A tyrosine on one helix of YtxJ, a bacillithiol system redox-active protein from an Acidobacteriota bacterium, lends its aromatic ring to the site studied here, among leucines, valines and histidines. The binder is a nanobody, numbered sequentially along its chain. Every structure and binding outcome below is a prediction, and nothing has been measured.

Target: MVHRVSNTIVTLLQGPSELMVLDSAEVLEDAIATSEERLVLLFKHSVTCGTSAQAYDELLGHLSTGQHTTQYVIVTVQTHRDLSDAVAARFKVRHETPQTLLIHKGQVVWEASHFSVTAETIKSAIDRYAPNRSMA

Starting nanobody: QVQLVETGGGLVQPGGSLRLSCTASGFNLGFYPMTWYRQAPGKQRELVAVINASGDKTNYTDSVRGRFTISRDNTKNMVYLQMNSLKPEDTAVYYCNVLFIPSWGQGTQVTVSS

A model of the two together, with the target as the first chain:
């Protein structure tokens, strides 16, 4: 049983070490390098967008569901517009907020935007694209 | 422009009380869970309390449970930390934060000393 509000509180108290803030070009390059070994999920956030706040809550709910091998990265347009633009340019994807990009070996393998960003779609995408394909 | 400012710290005796305030500008605080952290000299920053967006769910680190209360007033874009039964080990700079902001404000100093 998962209650997103409760899971969000647990995640915040634990300080999810897996959620990195994209605040420099170095963090972006490190995330791309990490994508060679494991999945990287990059979340584009807008603080002026109610849909983005909802997607953010979904991401926190997902993070609270246990141990993850995926690296999670967040960029906020209002604080780091240049890095948000660099992500769109680097991966050749249309900028959206909210937007999740699942990155493997330096390439976006899955994208979801707006109302498609949910804890369920994130989990399903990670399960589908995990480097060790062990799913039924 | 996205900013969190902490106020309300000070010098108090053991057993005393303080109320800290956190004011947000540049975004609507009401959409987000918020946290209070503290950092004592020579120690790592540690989580103190968290509150969900609507304000009806809270949690605390064990050392403050029962003594500190986090609350929020979304109409004023503010979060509070009521600190009761203060102890010398609560001496620290206190910060409020939302996870997607990578920088910390100046914080507010709380000093508990007889």
């Amino acid at each position: 049983m998962v209650h997103r509000v409760s899971n969000t509180i647990v995640t915040l108290l634990q300080g999810p070490s897996e959620l990195m803030v994209l605040d420099s070009a170095e963090v972006l390059e490190d995330a791309i390098a990490t994508s060679e070994e494991r999945l990287v999920l990059l979340f584009k956030h807008s603080v002026t967008c109610g849909t983005s706040a909802q997607a953010y809550d979904e991401l926190l709910g997902h993070l609270s569901t246990g141990q993850h091998t995926t690296q999670y990265v967040i960029v906020t347009v209002q604080t780091h517009r240049d890095l948000s633009d660099a992500v769109a340019a680097r991966f050749k994807v249309r900028h959206e907020t909210p937007q999740t990009l699942l990155i493997h070996k330096g390439q976006v393998v899955w994208e979801a935007s707006h109302f498609s960003v949910t804890a369920e779609t994130i989990k399903s995408a990670i399960d589908r694209y995990a480097p060790n394909r062990s799913m039924a | 422009q996205v900013q969190l400012v902490e106020t309300g710290g000070g010098l108090v005796q053991p057993g005393g009380s303080l109320r800290l305030s956190c004011t947000a500008s540049g975004f609507n605080l009401g959409f987000y869970p918020m946290t209070w952290y503290r950092q004592a000299p020579g120690k790592q920053r540690e989580l103190v309390a968290v509150i969900n967006a609507s304000g009806d769910k809270t949690n605390y680190t064990d050392s403050v449970r029962g003594r500190f209360t986090i609350s929020r007033d979304n109409t004023k874009n503010m979060v509070y930390l009521q600190m009761n039964s203060l102890k010398p080990e609560d001496t620290a700079v206190y910060y409020c934060n939302v996870l997607f902001i990578p920088s910390w404000g100046q914080g507010t100093q709380v000093t508990v000393s007889s």

At the outset, that tyrosine, the target's Y56, meets the binder's Y32 and F100. Each step mutates the template, the best design so far, and is compared with it.

The binder's N59, in CDR2, rests against the target's L13, so what does N59S do? Predicted affinity is essentially unchanged, and the template stays. Serine only grazes the target's I9, while the binder's L99 gains target L19 and its F100 loses target I74. The asparagine seems to contribute little.

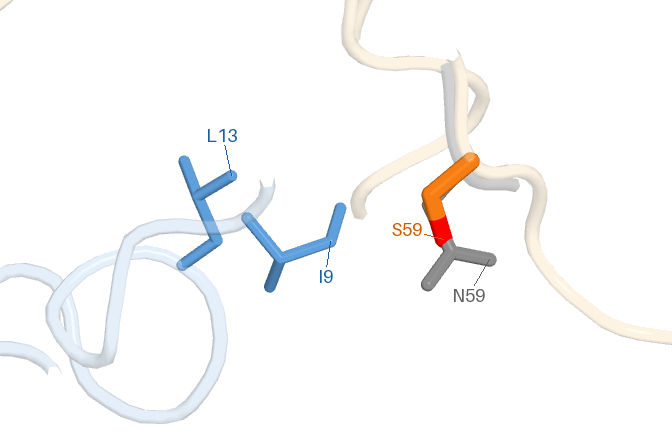
N59S near the target's I9 and L13, with the old side chain gray, the new one orange and target residues blue. Dashes in these pictures mark polar contacts in a single prediction; the text counts only contacts that most of the models share.

What follows from G26Q, at a CDR1 glycine that just brushes the target's V47? The calculation is indifferent, and the mutation is not kept. Glutamine finds no lasting partner, and the pose shifts: the binder's F100 trades target H45 and V47 for L19, and the backbone of binder L99 hydrogen-bonds to target Y56. Gains and losses may simply cancel.

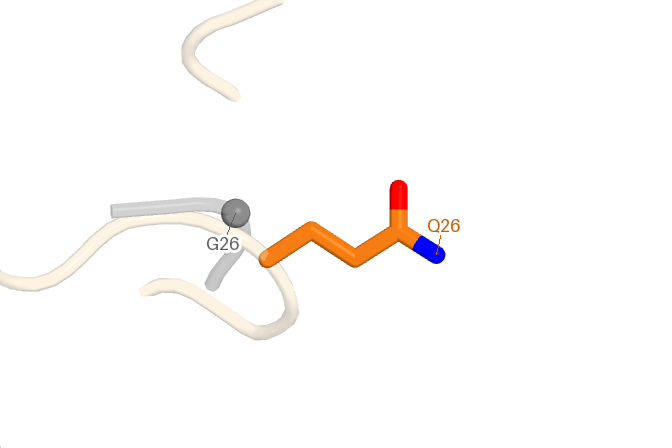
G26Q with the old binder laid onto the new pose and no target residue close enough to draw.

The binder's Y32, in CDR1, hydrogen-bonds to the target's H45 and lies against H45, A53 and Y56. How does Y32N fare? It is predicted to impair binding and is dropped. The complex can no longer be modelled reliably. Asparagine can form hydrogen bonds, but it probably lacks the reach and broad ring that let tyrosine bond and pack at once.

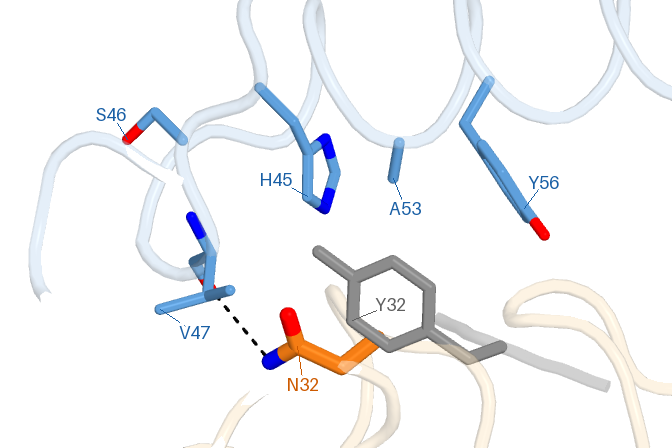
Y32N beside the target's H45, V47, A53 and Y56.

What about F100L, at the CDR3 ring that contacts the target's H45, V47, Y56, I74 and T76? It is computed to be about neutral, leaving the template as it is. Leucine settles against target L19 in a shifted pose, and the binder's Y32 picks up target V47, including a hydrogen bond to its backbone. This rearrangement may make up for the missing ring.

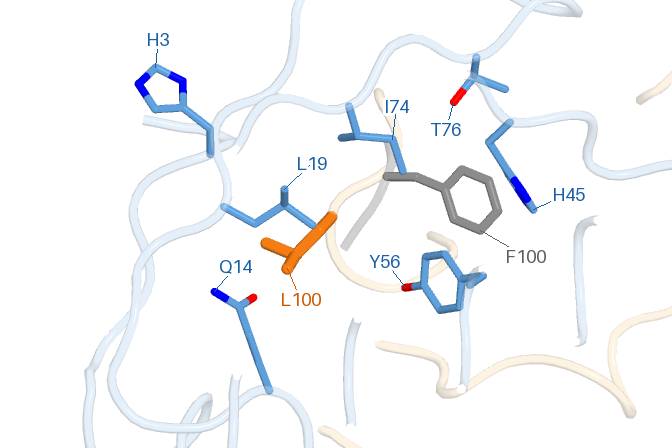
F100L with the target's L19, H45, Y56, I74 and T76.

In CDR2, the binder's N52 skims the target's I9 and its N59 touches L13. What happens with N52R+N59S? The pair is strongly disfavored by the calculation and is discarded. No trustworthy pose emerges. Since N59S alone was neutral, suspicion falls on the arginine, whose length and charge may suit this largely nonpolar helix face poorly, although it is not tested alone.

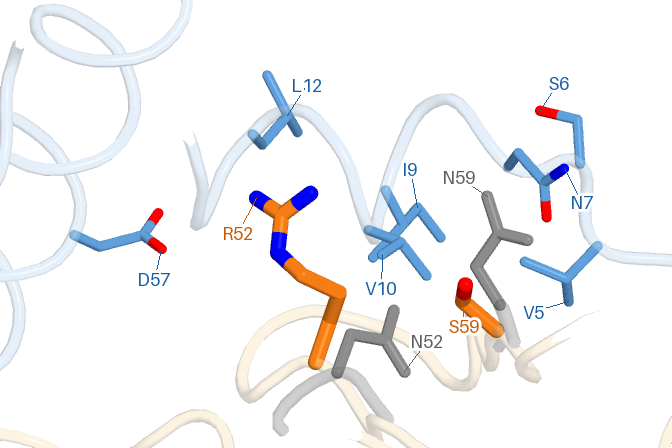
N52R+N59S near the target's S6, I9, V10 and L12.

The binder's L99, in CDR3, leans on the target's P16. Does L99F change the picture? It is expected to hurt, so leucine stays. The binder's placement becomes uncertain, leaving no contacts to interpret. One possibility is that the ring is too bulky for this spot.

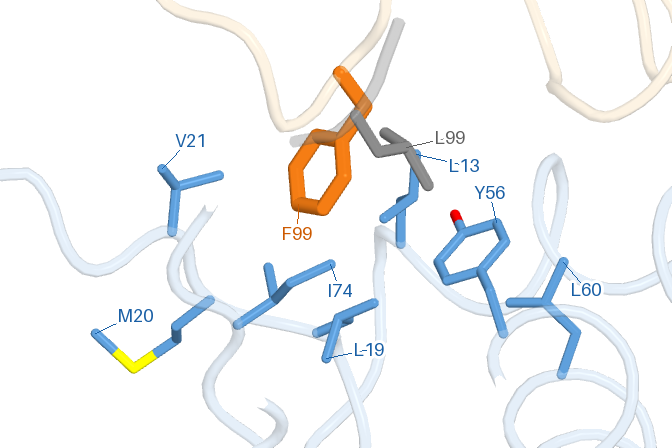
L99F among the target's L13, L19, V21, Y56 and L60.

What comes of I101F, at a CDR3 residue with no lasting target contact? Predicted affinity rises, and this design becomes the template. The phenylalanine lies against the target's V47, T76 and T79. The binder's F100 releases target H45 and V47, while its F27 and F31 gain target T48 and G50, respectively. The ring plausibly covers a patch of valine and threonine methyl groups that isoleucine left unused.

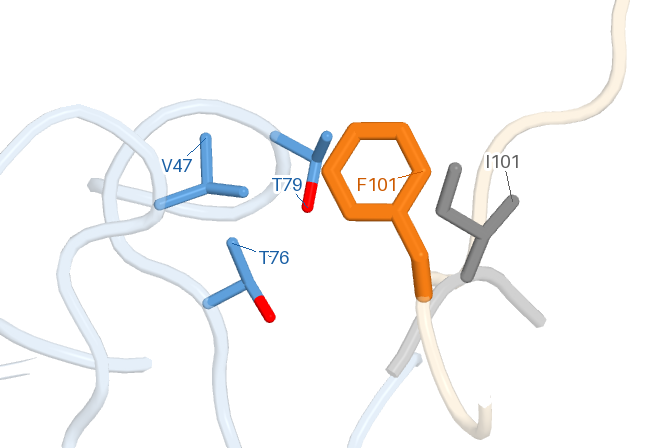
I101F with the target's V47, T76 and T79.

The binder's P33, in CDR1, sits against the target's I9. What is the effect of P33A? It is computed to be unfavorable, and proline is retained. Alanine scarcely reaches I9. The likely cost is lost nonpolar contact, perhaps along with the stiffness that proline gives the loop.

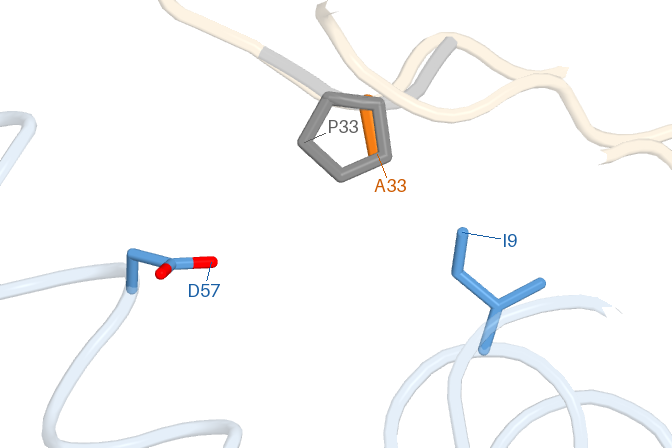
P33A near the target's I9 and D57.

In this template, the binder's L99 makes a backbone hydrogen bond to the target's Y56. How does L99P turn out? It is predicted to improve binding and is carried forward. Proline preserves that bond and nestles against target I9 and L13, while the binder's F100 gains target L12 and L13. A compact, rigid residue may hold CDR3 in a shape that fits the helix, which the bulkier phenylalanine might not allow.

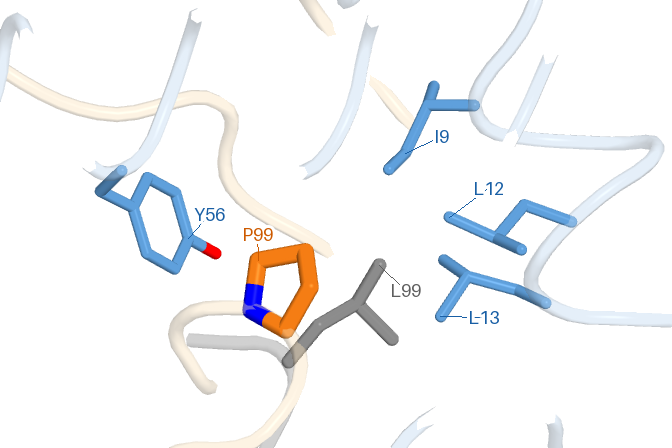
L99P with the target's I9, L12, L13 and Y56.

What does N28I do, given that this CDR1 asparagine has no stable partner on the target? Predicted affinity falls sharply, and the template is unchanged. Isoleucine makes only glancing contact with target V47, while the binder's F27 loses target T48 and its F100 loses target L12. These small losses hardly explain so large a drop; asparagine may be supporting the loop's shape.

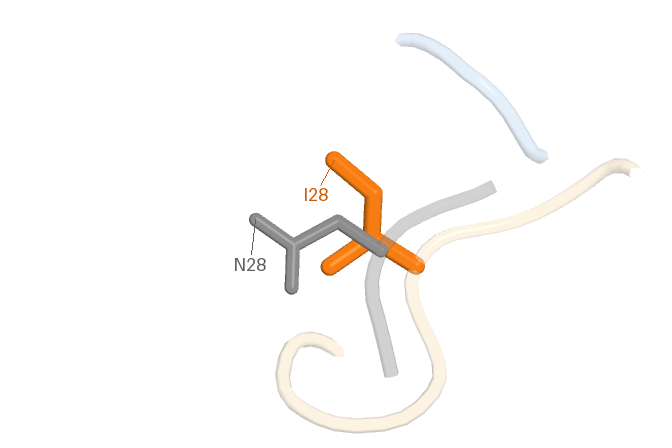
N28I, with no target residue near enough to be drawn.

The binder's N59 now lies against the target's V10, and its S103, in CDR3, brushes T79. What is the result of N59Y+S103T? The pair is favored by the calculation, and both mutations join the template. Tyrosine keeps V10 and adds a hydrogen bond to target Q14, and threonine sits more fully against T79, though the binder's P102 loses target V21. Tyrosine's reach and threonine's extra methyl group could each help, but this step cannot divide the credit.

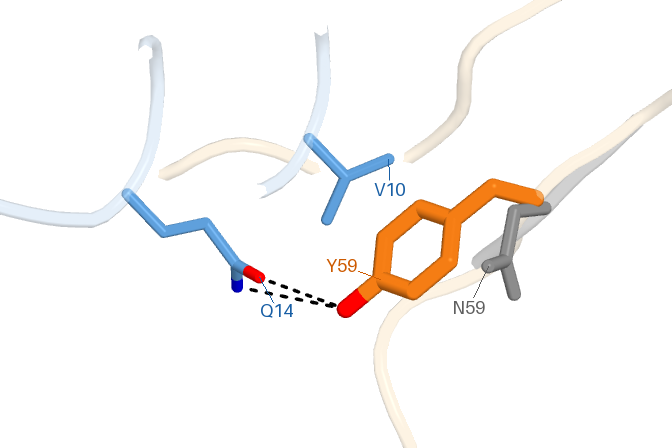
N59Y with the target's V10 and Q14.

The binder's F100 is now surrounded by the target's L12, L13, L19, V21 and L60, while its P102 meets T76, T79 and H80. How does F100I+P102L fare? It is expected to hurt severely and is set aside. The prediction gives no dependable arrangement of the two proteins. Isoleucine may fit the hydrophobic cluster poorly, or losing proline may loosen the loop. Leucine was tolerated at position 100 in an earlier template, so loss of the ring cannot be assumed to be the cause.

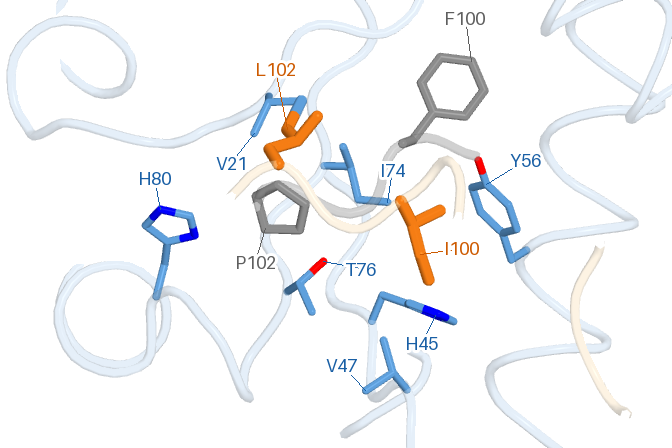
F100I+P102L with the target's V21, H45, V47, Y56, I74, T76 and H80.

What about the charge reversal K57E, where the binder's CDR2 lysine lightly touches the target's H3 and S6? Predicted affinity holds about level, and lysine remains. Glutamate lies against target R4, and the binder's V50 gains target I9. Opposite charges come close with no evident benefit, perhaps because water screens them at the edge of the interface.

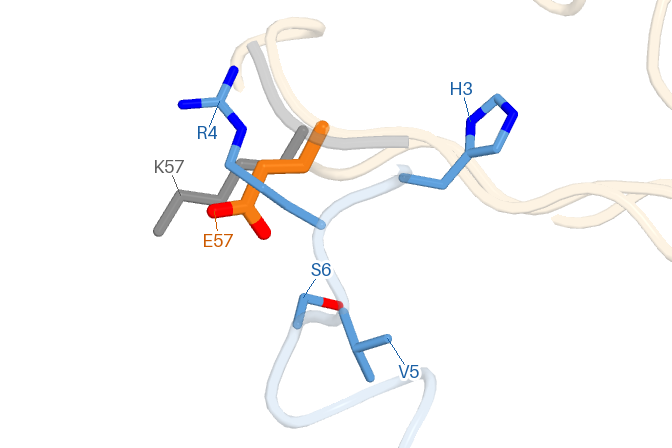
K57E beside the target's H3, R4, V5 and S6.

The binder's P99 contacts the target's I9 and L13, and its backbone bonds to Y56. What does P99A bring? It is computed to be highly unfavorable, so proline stays. Alanine touches target P16 instead, the pose shifts, and the binder's Y32 loses both its packing and its hydrogen bond with target V47. Small size is apparently not enough: proline's ring and backbone constraint probably position the loop.

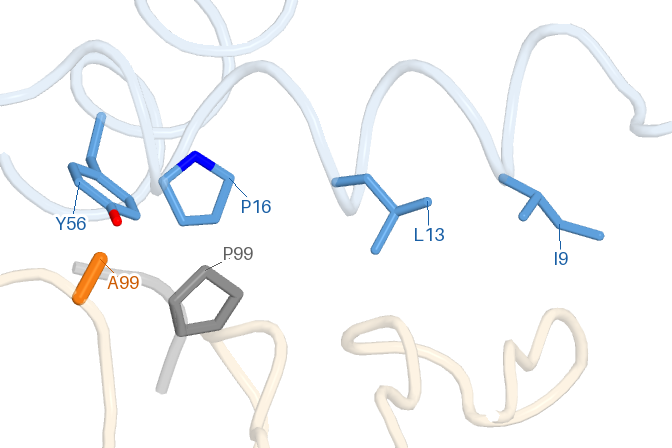
P99A with the target's I9, L13, P16 and Y56.

The binder's F27 covers the target's V47 and T48, and its F101 covers V47, T76 and T79. What happens with F27L+F101W? The pair is predicted to impair binding greatly and is not adopted. Each new side chain keeps only V47, while the binder's F100 loses target V21 and its T103 loses target T79. Leucine may be too short and tryptophan too large, but their effects cannot be separated.

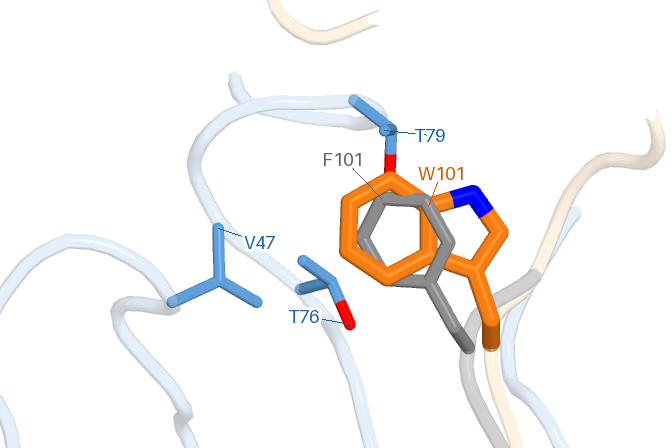
F27L+F101W, with the target's V47, T76 and T79.

The best design overall carries N59Y+L99P+I101F+S103T. Its predicted affinity is far above that of the start, and its interface is modelled with confidence.

Final nanobody: QVQLVETGGGLVQPGGSLRLSCTASGFNLGFYPMTWYRQAPGKQRELVAVINASGDKTYYTDSVRGRFTISRDNTKNMVYLQMNSLKPEDTAVYYCNVPFFPTWGQGTQVTVSS

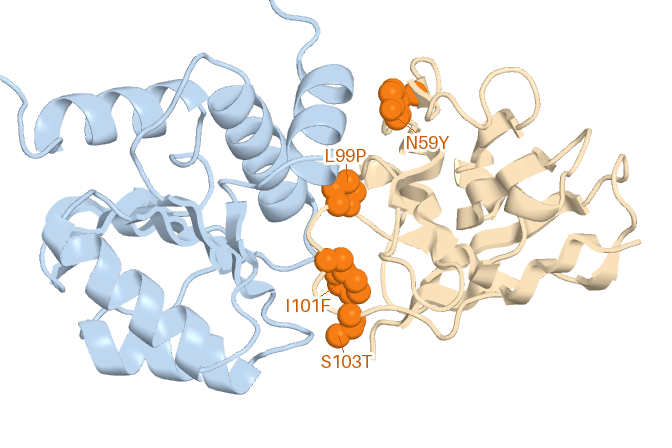
The whole final complex, with the target pale blue, the binder pale orange and side chains that differ from the start as orange spheres.

For this target, the predictions favor a largely nonpolar surface of aromatic rings and prolines, with a few hydrogen bonds. The target's helix face at I9 and L13 is best met by prolines at binder positions 33 and 99, the latter also bonding through its backbone to target Y56. Binder position 100 suits a large hydrophobic residue, here phenylalanine, against target L12, L13, L19, V21 and L60. Tyrosine at binder position 32 provides both packing and hydrogen bonds at target H45 and V47. Phenylalanine at binder position 101 covers target V47, T76 and T79, flanked by the binder's F27 and P102. The binder's Y59 and T103 are favored as a pair, reaching target Q14 and T79.

The predictions argue against asparagine at binder position 32, alanine at 33 or 99, phenylalanine at 99 and isoleucine at 28, even though the original N28 makes no lasting target contact. They also disfavor N52R+N59S, F100I+P102L and F27L+F101W as combinations, while the mutations tried at binder positions 26 and 57 make little computed difference.